# Mutating a nanobody against adenylosuccinate synthetase

The starting design is a 118-residue nanobody modelled against Limosilactobacillus adenylosuccinate synthetase, possibly a single domain of it. Every structure and outcome here is computed by a prediction model rather than measured in an assay.

Target sequence: GHEYCTFTGRPRRVGWFDTVAMRHARRVSGLSVLSLNLLDVLTGLKTVKLCKAYKLDGKVIDYYPASLKELDRCEPVYEEMPGWDEDITGVKKFEDLPVNAQNYLKRVSELSETPLATVSVGADRIQTIIVKDPWEL

Starting nanobody: EVQLVESGGGLVQPGGSLRLSCAASGYTISDSVLGWYRQAPGKGREFVAAINRTGRTYYADSVKGRFTISRDNSKNTVYLQMNSLRAEDTAVYYCAALTDSDDGGDYWGQGTQVTVSS

Predicted structure:
């Protein structure tokens, strides 16, 4: 599986998590589970975002374009969700995360069509939540 | 108009140091997550460092202990202090900001070249 930062999905295209790129990666590389890094980077933002689709030449598309020229013309279509202010760096279990953080993670997994296996909540490698039943989110 | 402008790149010998600056205009950086990314020739853009709204810092494993990200909200500027530079650090370095504004999700600078060569 690929590790993805909540700060950025693909640095070249968007700064927010890009579920269009994730669905594409799942199809072409056989990605089975998602490891999401740096969730606590987002603490304190009023809203958190994810890219759910692209807009190409005025048309909303949900697939990753085959050509680099088309991709360069794409604009992200964001979904906005409420953020959280709570310090999450000490959280050990998914259910102990703020509700808004739980909802964000569920939506990222849902739109990526990929179960969420781990979530990094701090700068230290040990600050990682292991999701016990990724398919039950 | 939001602009992020990087400066401080250049040519340096292995083991040397550089300090990159990223000055923001048209936006107040205290409301955003700030980061540095880099792109070497023929490679994708990779994460280097980030600083969130509460001042917590994050680093890629390859730069931990050598690079330090910081911000000065009064100067609307984010910095990357790069010490003990290695040839593999050669890249274009980009400053980036994530905001919670309705109009946009992210902003990027034009990049500054860092070359580590003897």
């Amino acid at each position: 599986g690929h590790e993805y930062c909540t700060f950025t999905g693909r640095p070249r295209r968007v700064g927010w998590f890009d579920t269009v790129a994730m669905r594409h990666a799942r199809r072409v590389s056989g990605l089975s589970v998602l490891s999401l890094n740096l969730l606590d980077v987002l603490t304190g933002l009023k809203t958190v975002k994810l890219c759910k689709a692209y807009k190409l030449d005025g048309k909303v598309i949900d697939y990753y374009p085959a050509s680099l020229k088309e991709l360069d013309r794409c604009e992200p279509v964001y979904e906005e969700m409420p953020g959280w202010d709570e310090d999450i760096t000490g959280v050990k279990k998914f259910e102990d995360l703020p509700v808004n953080a739980q909802n964000y993670l569920k939506r990222v997994s849902e739109l990526s069509e990929t179960p969420l296996a781990t979530v990094s909540v701090g700068a230290d490698r040990i600050q990682t939540i292991i999701v016990k039943d990724p398919w039950e989110l | 108009e939001v602009q992020l402008v990087e400066s401080g790149g250049g040519l340096v010998q292995p083991g040397g140091s550089l300090r990159l600056s990223c000055a923001a205009s048209g936006y107040t950086i205290s409301d955003s997550v700030l980061g540095w990314y880099r792109q070497a020739p023929g490679k994708g853009r990779e994460f280097v460092a980030a600083i969130n709204r509460t001042g917590r810092t994050y680093y890629a494993d390859s730069v931990k202990g050598r690079f330090t990200i910081s911000r000065d909200n009064s100067k609307n500027t984010v910095y990357l202090q790069m010490n003990s530079l290695r040839a593999e650090d050669t890249a274009v370095y980009y400053c980036a900001a994530l905001t919670d504004s309705d109009d946009g999700g992210d902003y990027w600078g034009q990049g500054t070249q860092v070359t580590v060569s003897s």

Numbering is sequential along each chain, not by an antibody scheme.

The nanobody's V33 (CDR1), Y37 (framework) and L98 (CDR3) surround target F7. In CDR2, N52, R56 and Y58 engage target D40, while R53 lies against target G44 and L45. CDR3 hydrogen-bonds to the target backbone at G15, W16, K46 and K49.

Each variant is built on and compared with the reference, the best design so far. Mutations are always in the nanobody.

## 1. T54I/D103P/G104E/D106Q

What is the expected outcome of T54I/D103P/G104E/D106Q relative to the reference?

Result: Binding is likely improved, and this variant becomes the reference. In CDR3, Q106 keeps the aspartate's hydrogen bond to the target G15 backbone, adds one to the R13 backbone and rests against V14. A longer, neutral amide plausibly suits this exposed backbone. P103 and E104 only graze target Y78, position 104 loses its backbone bond to target K49, and I54 brushes target T43. No single mutation can be credited.

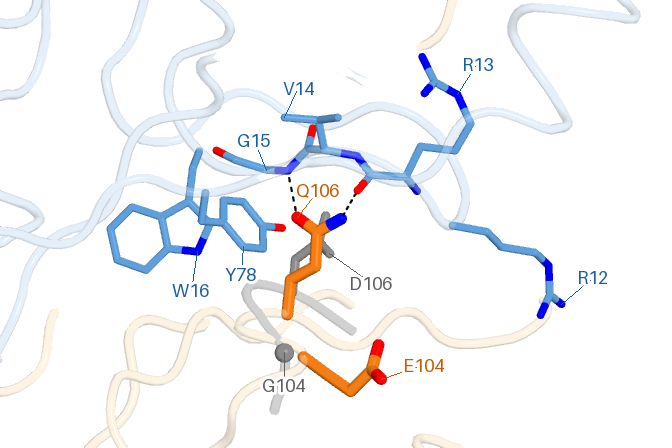
D106Q and G104E near target R13, V14, G15 and Y78, with old side chains gray, new ones orange and target residues blue. In every panel, a dashed line is a polar contact in that particular model; the text counts only contacts that most of the models share.

## 2. A50M/R56Y/T99Q/D100Y

If A50M/R56Y/T99Q/D100Y were made, would binding suffer?

Result: Yes, predicted binding suffers greatly, and no reliable pose emerges. In the reference, A50 touches target F7, R56 now forms a salt bridge with target D87, and D100 bonds to the target K46 backbone. T99 contributes little. Crowding beside F7 or the loss of either charged residue could be responsible.

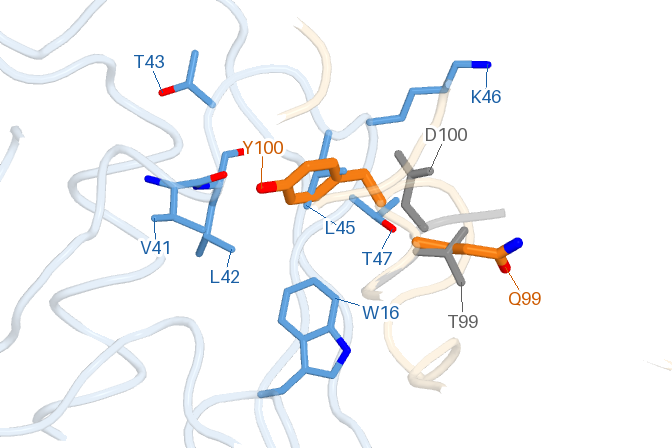
D100Y and T99Q laid onto the reference pose, near target W16, L45, K46 and T47.

## 3. L98I/D100T/G105T/Q106Y

Does L98I/D100T/G105T/Q106Y bind more tightly than the reference?

Result: No, it is predicted to bind far less tightly, and the model cannot place it with confidence. All these CDR3 positions touch the target in the reference: L98 at F7, G15 and W16, D100 at L45 to T47, and G105 and Q106 along the R13 to W16 backbone. The added beta-branched side chains may restrict the loop's shape.

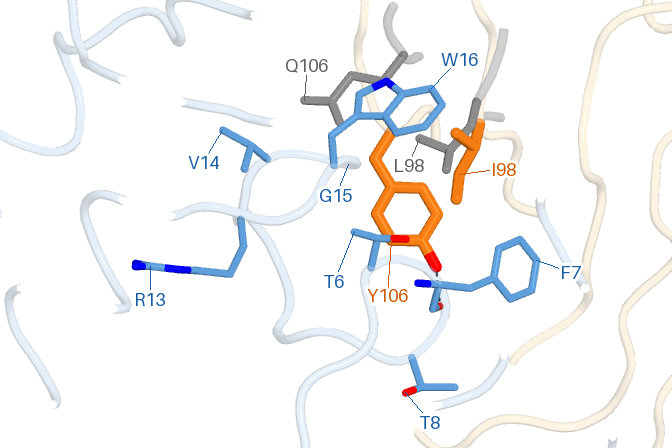
Q106Y and L98I near target F7, R13, V14, G15 and W16.

## 4. N52T/I54V/Y58D/Q106K

Is my colleague right that N52T/I54V/Y58D/Q106K binds more poorly than the reference?

Result: The prediction agrees, by a wide margin, and leaves the pose unresolved. In the reference, N52 and Y58 both hydrogen-bond to target D40 and lean on target V41. Y58D would exchange an aromatic ring for a negative charge beside that aspartate. It is a plausible culprit, though the other mutations may contribute.

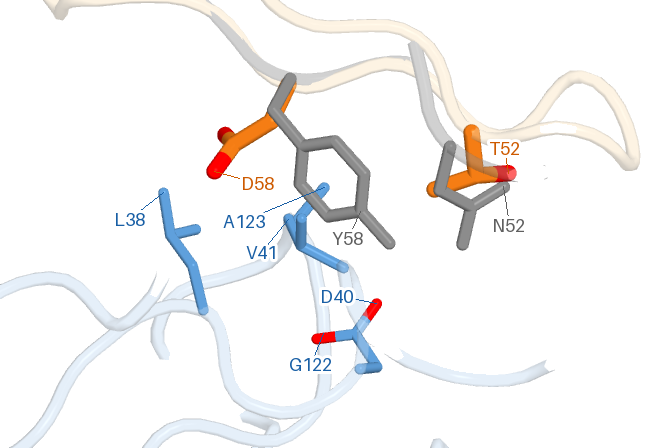
Y58D and N52T laid onto the reference pose, near target L38, D40 and V41.

## 5. T57Y/L98R/D100V/E104K

How is T57Y/L98R/D100V/E104K expected to compare with the reference?

Result: Binding is likely much impaired, and the nanobody docks differently. R98 leaves the leucine's site at target F7 and W16 and forms a salt bridge with target D40. V100 moves to target R10 and V41, while Y57 and K104 find no lasting partner. A charge probably suits the leucine's nonpolar site poorly, and the new bonds do not compensate.

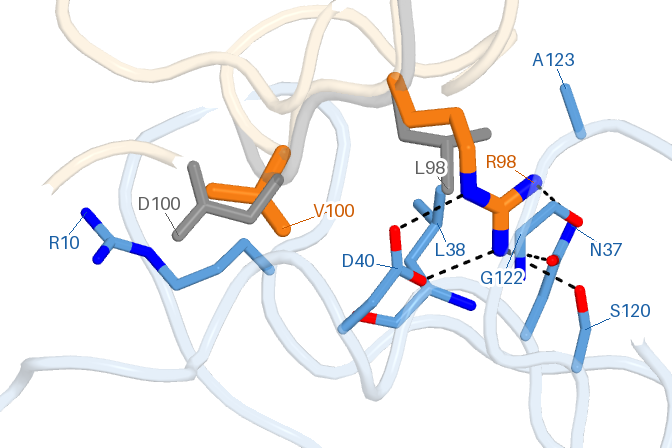
L98R and D100V, with the old binder laid onto the new pose, near target R10, N37, D40 and S120.

## 6. L98V/D100Q/G105F/Q106L

Would L98V/D100Q/G105F/Q106L weaken binding?

Result: Yes, predicted binding falls sharply, in a different pose. F105 takes over the surface at target F7, G15 and W16 that L98 occupies in the reference, and V98 moves to target V41 and L45. Q100 bonds to target T47 and K49, and L106 to the target V14 backbone. Ample contacts in a rearranged interface need not make a better design.

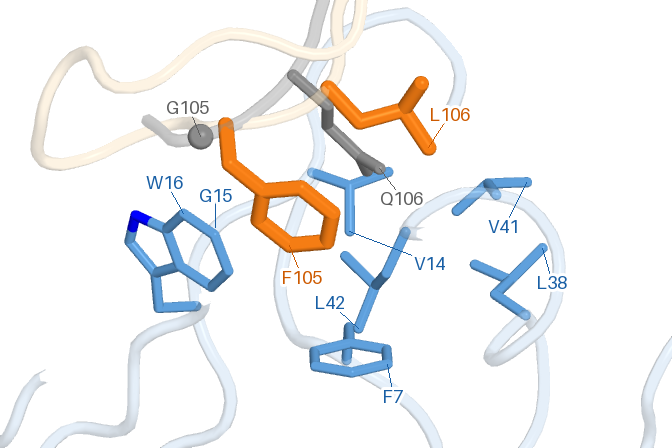
G105F and Q106L, with the old binder laid onto the new pose, near target F7, V14, G15 and W16.

## 7. R53E

Does R53E hold the target more tightly than the reference does?

Result: No, its predicted binding is far weaker, with no dependable pose. R53 in CDR2 lies along target G44 and L45 and hydrogen-bonds to the G44 backbone. A carboxylate may be repelled by backbone carbonyls there. This single mutation argues against glutamate without showing that arginine is required.

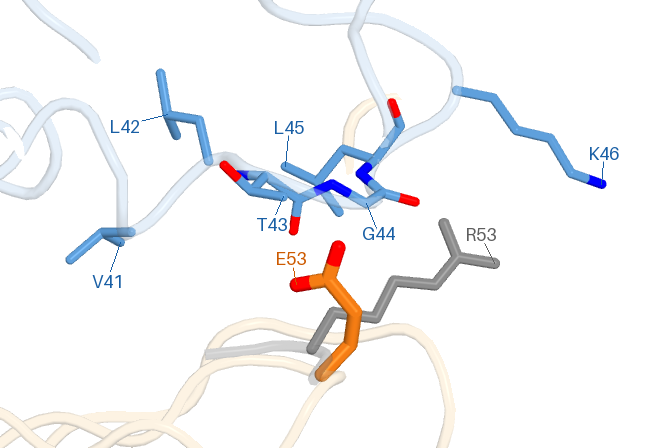
R53E laid onto the reference pose, near target T43, G44 and L45.

## 8. D100W/E104Y

My colleague thinks D100W/E104Y binds more poorly than the reference. Is that so?

Result: Yes, it is predicted to bind much more poorly, and the pose shifts. W100 keeps none of the aspartate's contacts with target L45, K46 and T47. The new tyrosine only skims target D18 and Y54, and nanobody Q106 lets go of target R13 and V14. The rings may be too bulky for the original CDR3 placement.

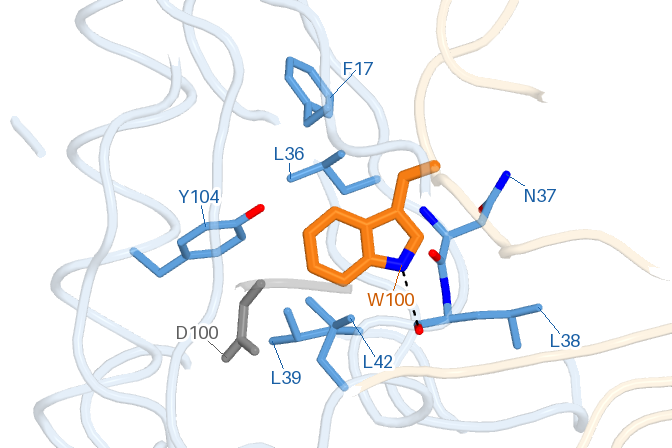
D100W, with the old binder laid onto the new pose, near target F17, L36, L38 and L42.

## 9. V33I/R53A

What outcome is expected for V33I/R53A?

Result: Binding is likely improved, and this variant becomes the reference. I33 keeps the valine's contacts with target F7, V41 and L45 and also reaches L42, suggesting that it fills this hydrophobic patch better. A53 still touches target G44 but gives up the hydrogen bond, which is evidently dispensable here. Nanobody I54 settles against target T43, and F47 meets target T8. Either mutation could supply the gain.

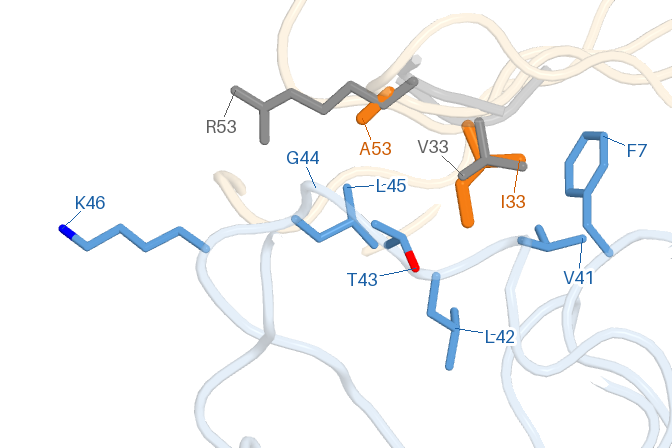
V33I and R53A near target F7, V41, L42, G44 and L45.

## 10. I33L/N52D/A96R/D102G

If I33L/N52D/A96R/D102G were made, would binding suffer?

Result: Yes, a large loss is predicted, and no trustworthy pose is found. A96R would put a long, charged side chain where alanine touches target F7. N52D would replace an amide bonded to the target D40 backbone with an acid. Either could be harmful, so little is learned about L33, or about G102 near target K49.

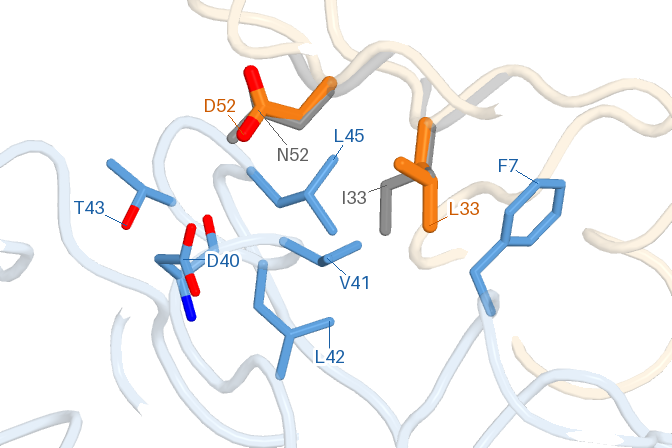
I33L and N52D laid onto the reference pose, near target F7, D40, V41 and L45.

## 11. I33F/P103L

Does I33F/P103L bind more tightly than the reference?

Result: No, it is modelled to bind far less tightly, in a shifted pose. F33 retains only target V41, losing F7, L42 and L45. Nanobody A50 also leaves target F7, and L103 loses the proline's light touch on target Y78. The ring seems too large for the patch, although removing proline may also loosen CDR3.

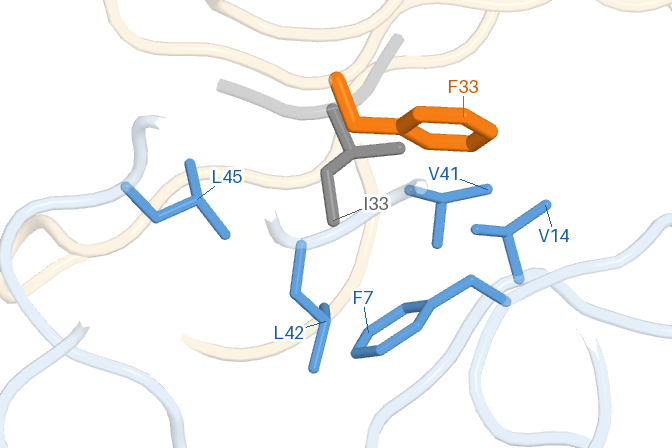
I33F near target F7, V41, L42 and L45.

## 12. L34G

Is it true, as my colleague thinks, that L34G binds more poorly than the reference?

Result: No, it is predicted to bind more strongly and becomes the reference. Leucine and glycine alike only graze target F7, so direct contacts do not explain the gain. Elsewhere, nanobody Y37 trades its packing against F7 for a hydrogen bond to the target G9 backbone, Y58 bonds to the target D40 backbone, and Q106 reaches F7, while D100 loses some contacts. Removing the side chain may let the neighbouring residues settle differently.

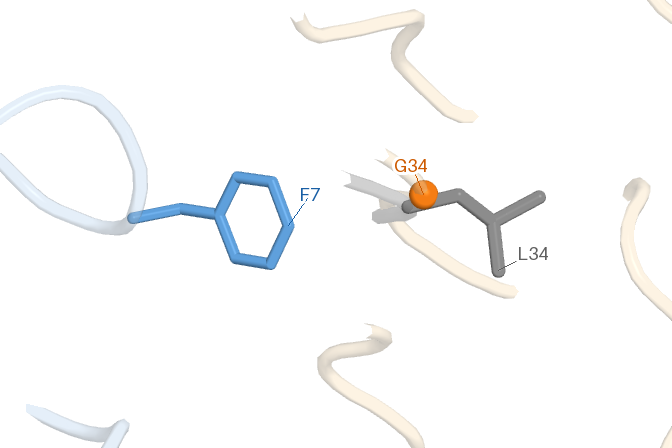
L34G beside target F7.

## 13. G34L/I54T/E104G/Q106D

How is G34L/I54T/E104G/Q106D expected to fare against the reference?

Result: Binding is likely impaired. These mutations all restore starting residues. T54 touches target T43 just as isoleucine does, but G104 loses the backbone bond that E104 now makes to target Y78, and D106 loses the glutamine's packing against target F7 and G15. Nanobody Y37 loses its bond to target G9, consistent with that bond depending on G34.

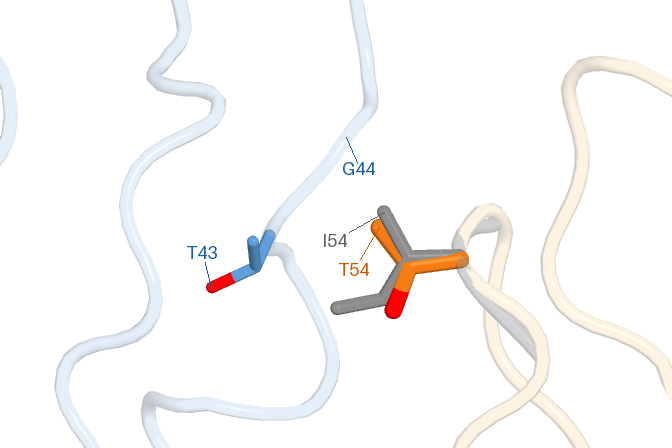
I54T near target T43 and G44.

## 14. A53L/G105L

Would binding suffer with A53L/G105L?

Result: Yes, it is predicted to drop steeply, and the pose shifts. L53 adds contact with target L45, but L105 loses the glycine's slight contact with target W16 and Y78. Nanobody Y37 parts from the target G9 backbone, and A96 from target F7. Since the larger arginine fits at 53 in earlier designs, losing the flexible glycine is perhaps the likelier cause.

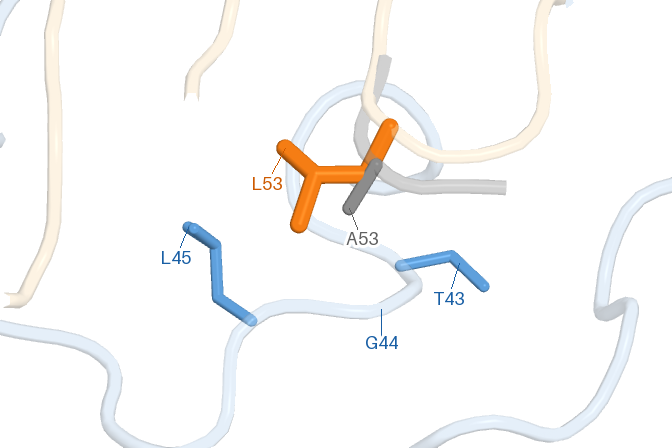
A53L near target T43, G44 and L45.

## 15. N52R/D102W/P103W/E104V

Does N52R/D102W/P103W/E104V bind more tightly than the reference?

Result: No, predicted binding is far weaker, and its placement is uncertain. The mutations remove the N52 amide that bonds to target D40 and the salt bridge D102 now makes with target K49. Adjacent tryptophans may also distort the CDR3 tip, where E104 bonds to target Y78.

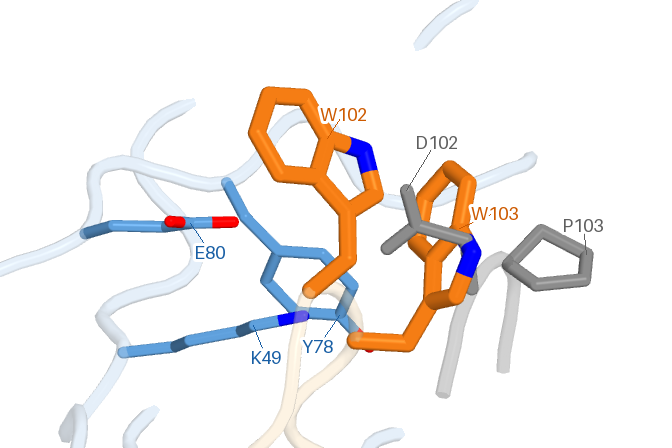
D102W and P103W laid onto the reference pose, near target K49, Y78 and E80.

## 16. G34I/R56N

Is my colleague right to think G34I/R56N binds more poorly than the reference?

Result: Yes, the prediction is much poorer. Short, neutral N56 loses the salt bridge to target D87 and only brushes target D40 and T89. I34 makes no lasting target contact, and the backbone bonds that come with G34, from Y37 to target G9 and from Y58 to target D40, disappear. Both mutations may contribute.

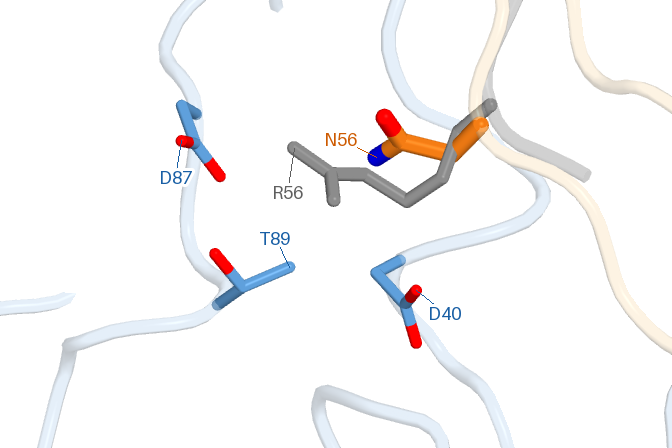
R56N near target D40, D87 and T89.

## The best design and what the target favors

The best design is variant 12, which carries V33I/L34G/R53A/T54I/D103P/G104E/D106Q. It is predicted to bind far better than the starting design, with a confidently modelled interface.

Final nanobody: EVQLVESGGGLVQPGGSLRLSCAASGYTISDSIGGWYRQAPGKGREFVAAINAIGRTYYADSVKGRFTISRDNSKNTVYLQMNSLRAEDTAVYYCAALTDSDPEGQYWGQGTQVTVSS

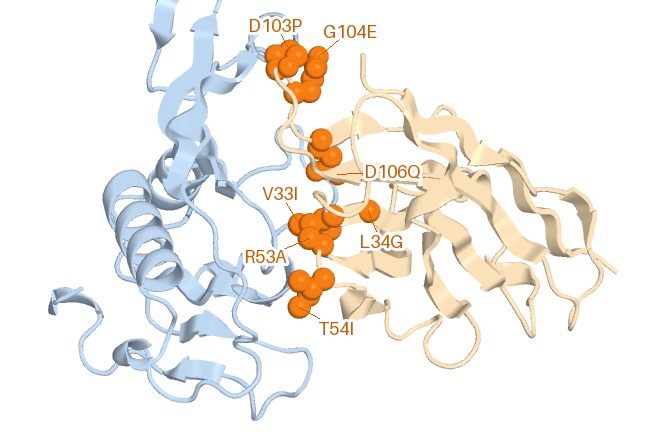
The final complex, with the target pale blue, the nanobody pale orange and side chains that differ from the start as orange spheres.

The predictions favor a close, mostly aliphatic fit around target F7, V41 and L45: isoleucine at nanobody position 33, leucine at 98 and small residues at 50 and 96. They favor glycine at 34, the only mutation to help on its own, alongside Y37 bonding to the target backbone at F7 and G9.

Around this core, the preferred designs keep N52 and Y58 as hydrogen-bond partners for target D40, and R56 as the positive partner for target D87. Alanine suffices at 53. In CDR3, they pair acidic D100 and D102 with target K49, place P103 and E104 beside target Y78, and keep a flexible G105 and a neutral Q106 near target G15.

The predictions disfavor glutamate at 53 directly. Other warnings come from combined mutations and are less certain: an aromatic ring at 33, a bulky side chain at 34 or 105, charge against target F7, acids facing target D40, loss of the arginine at 56, and large rings along CDR3.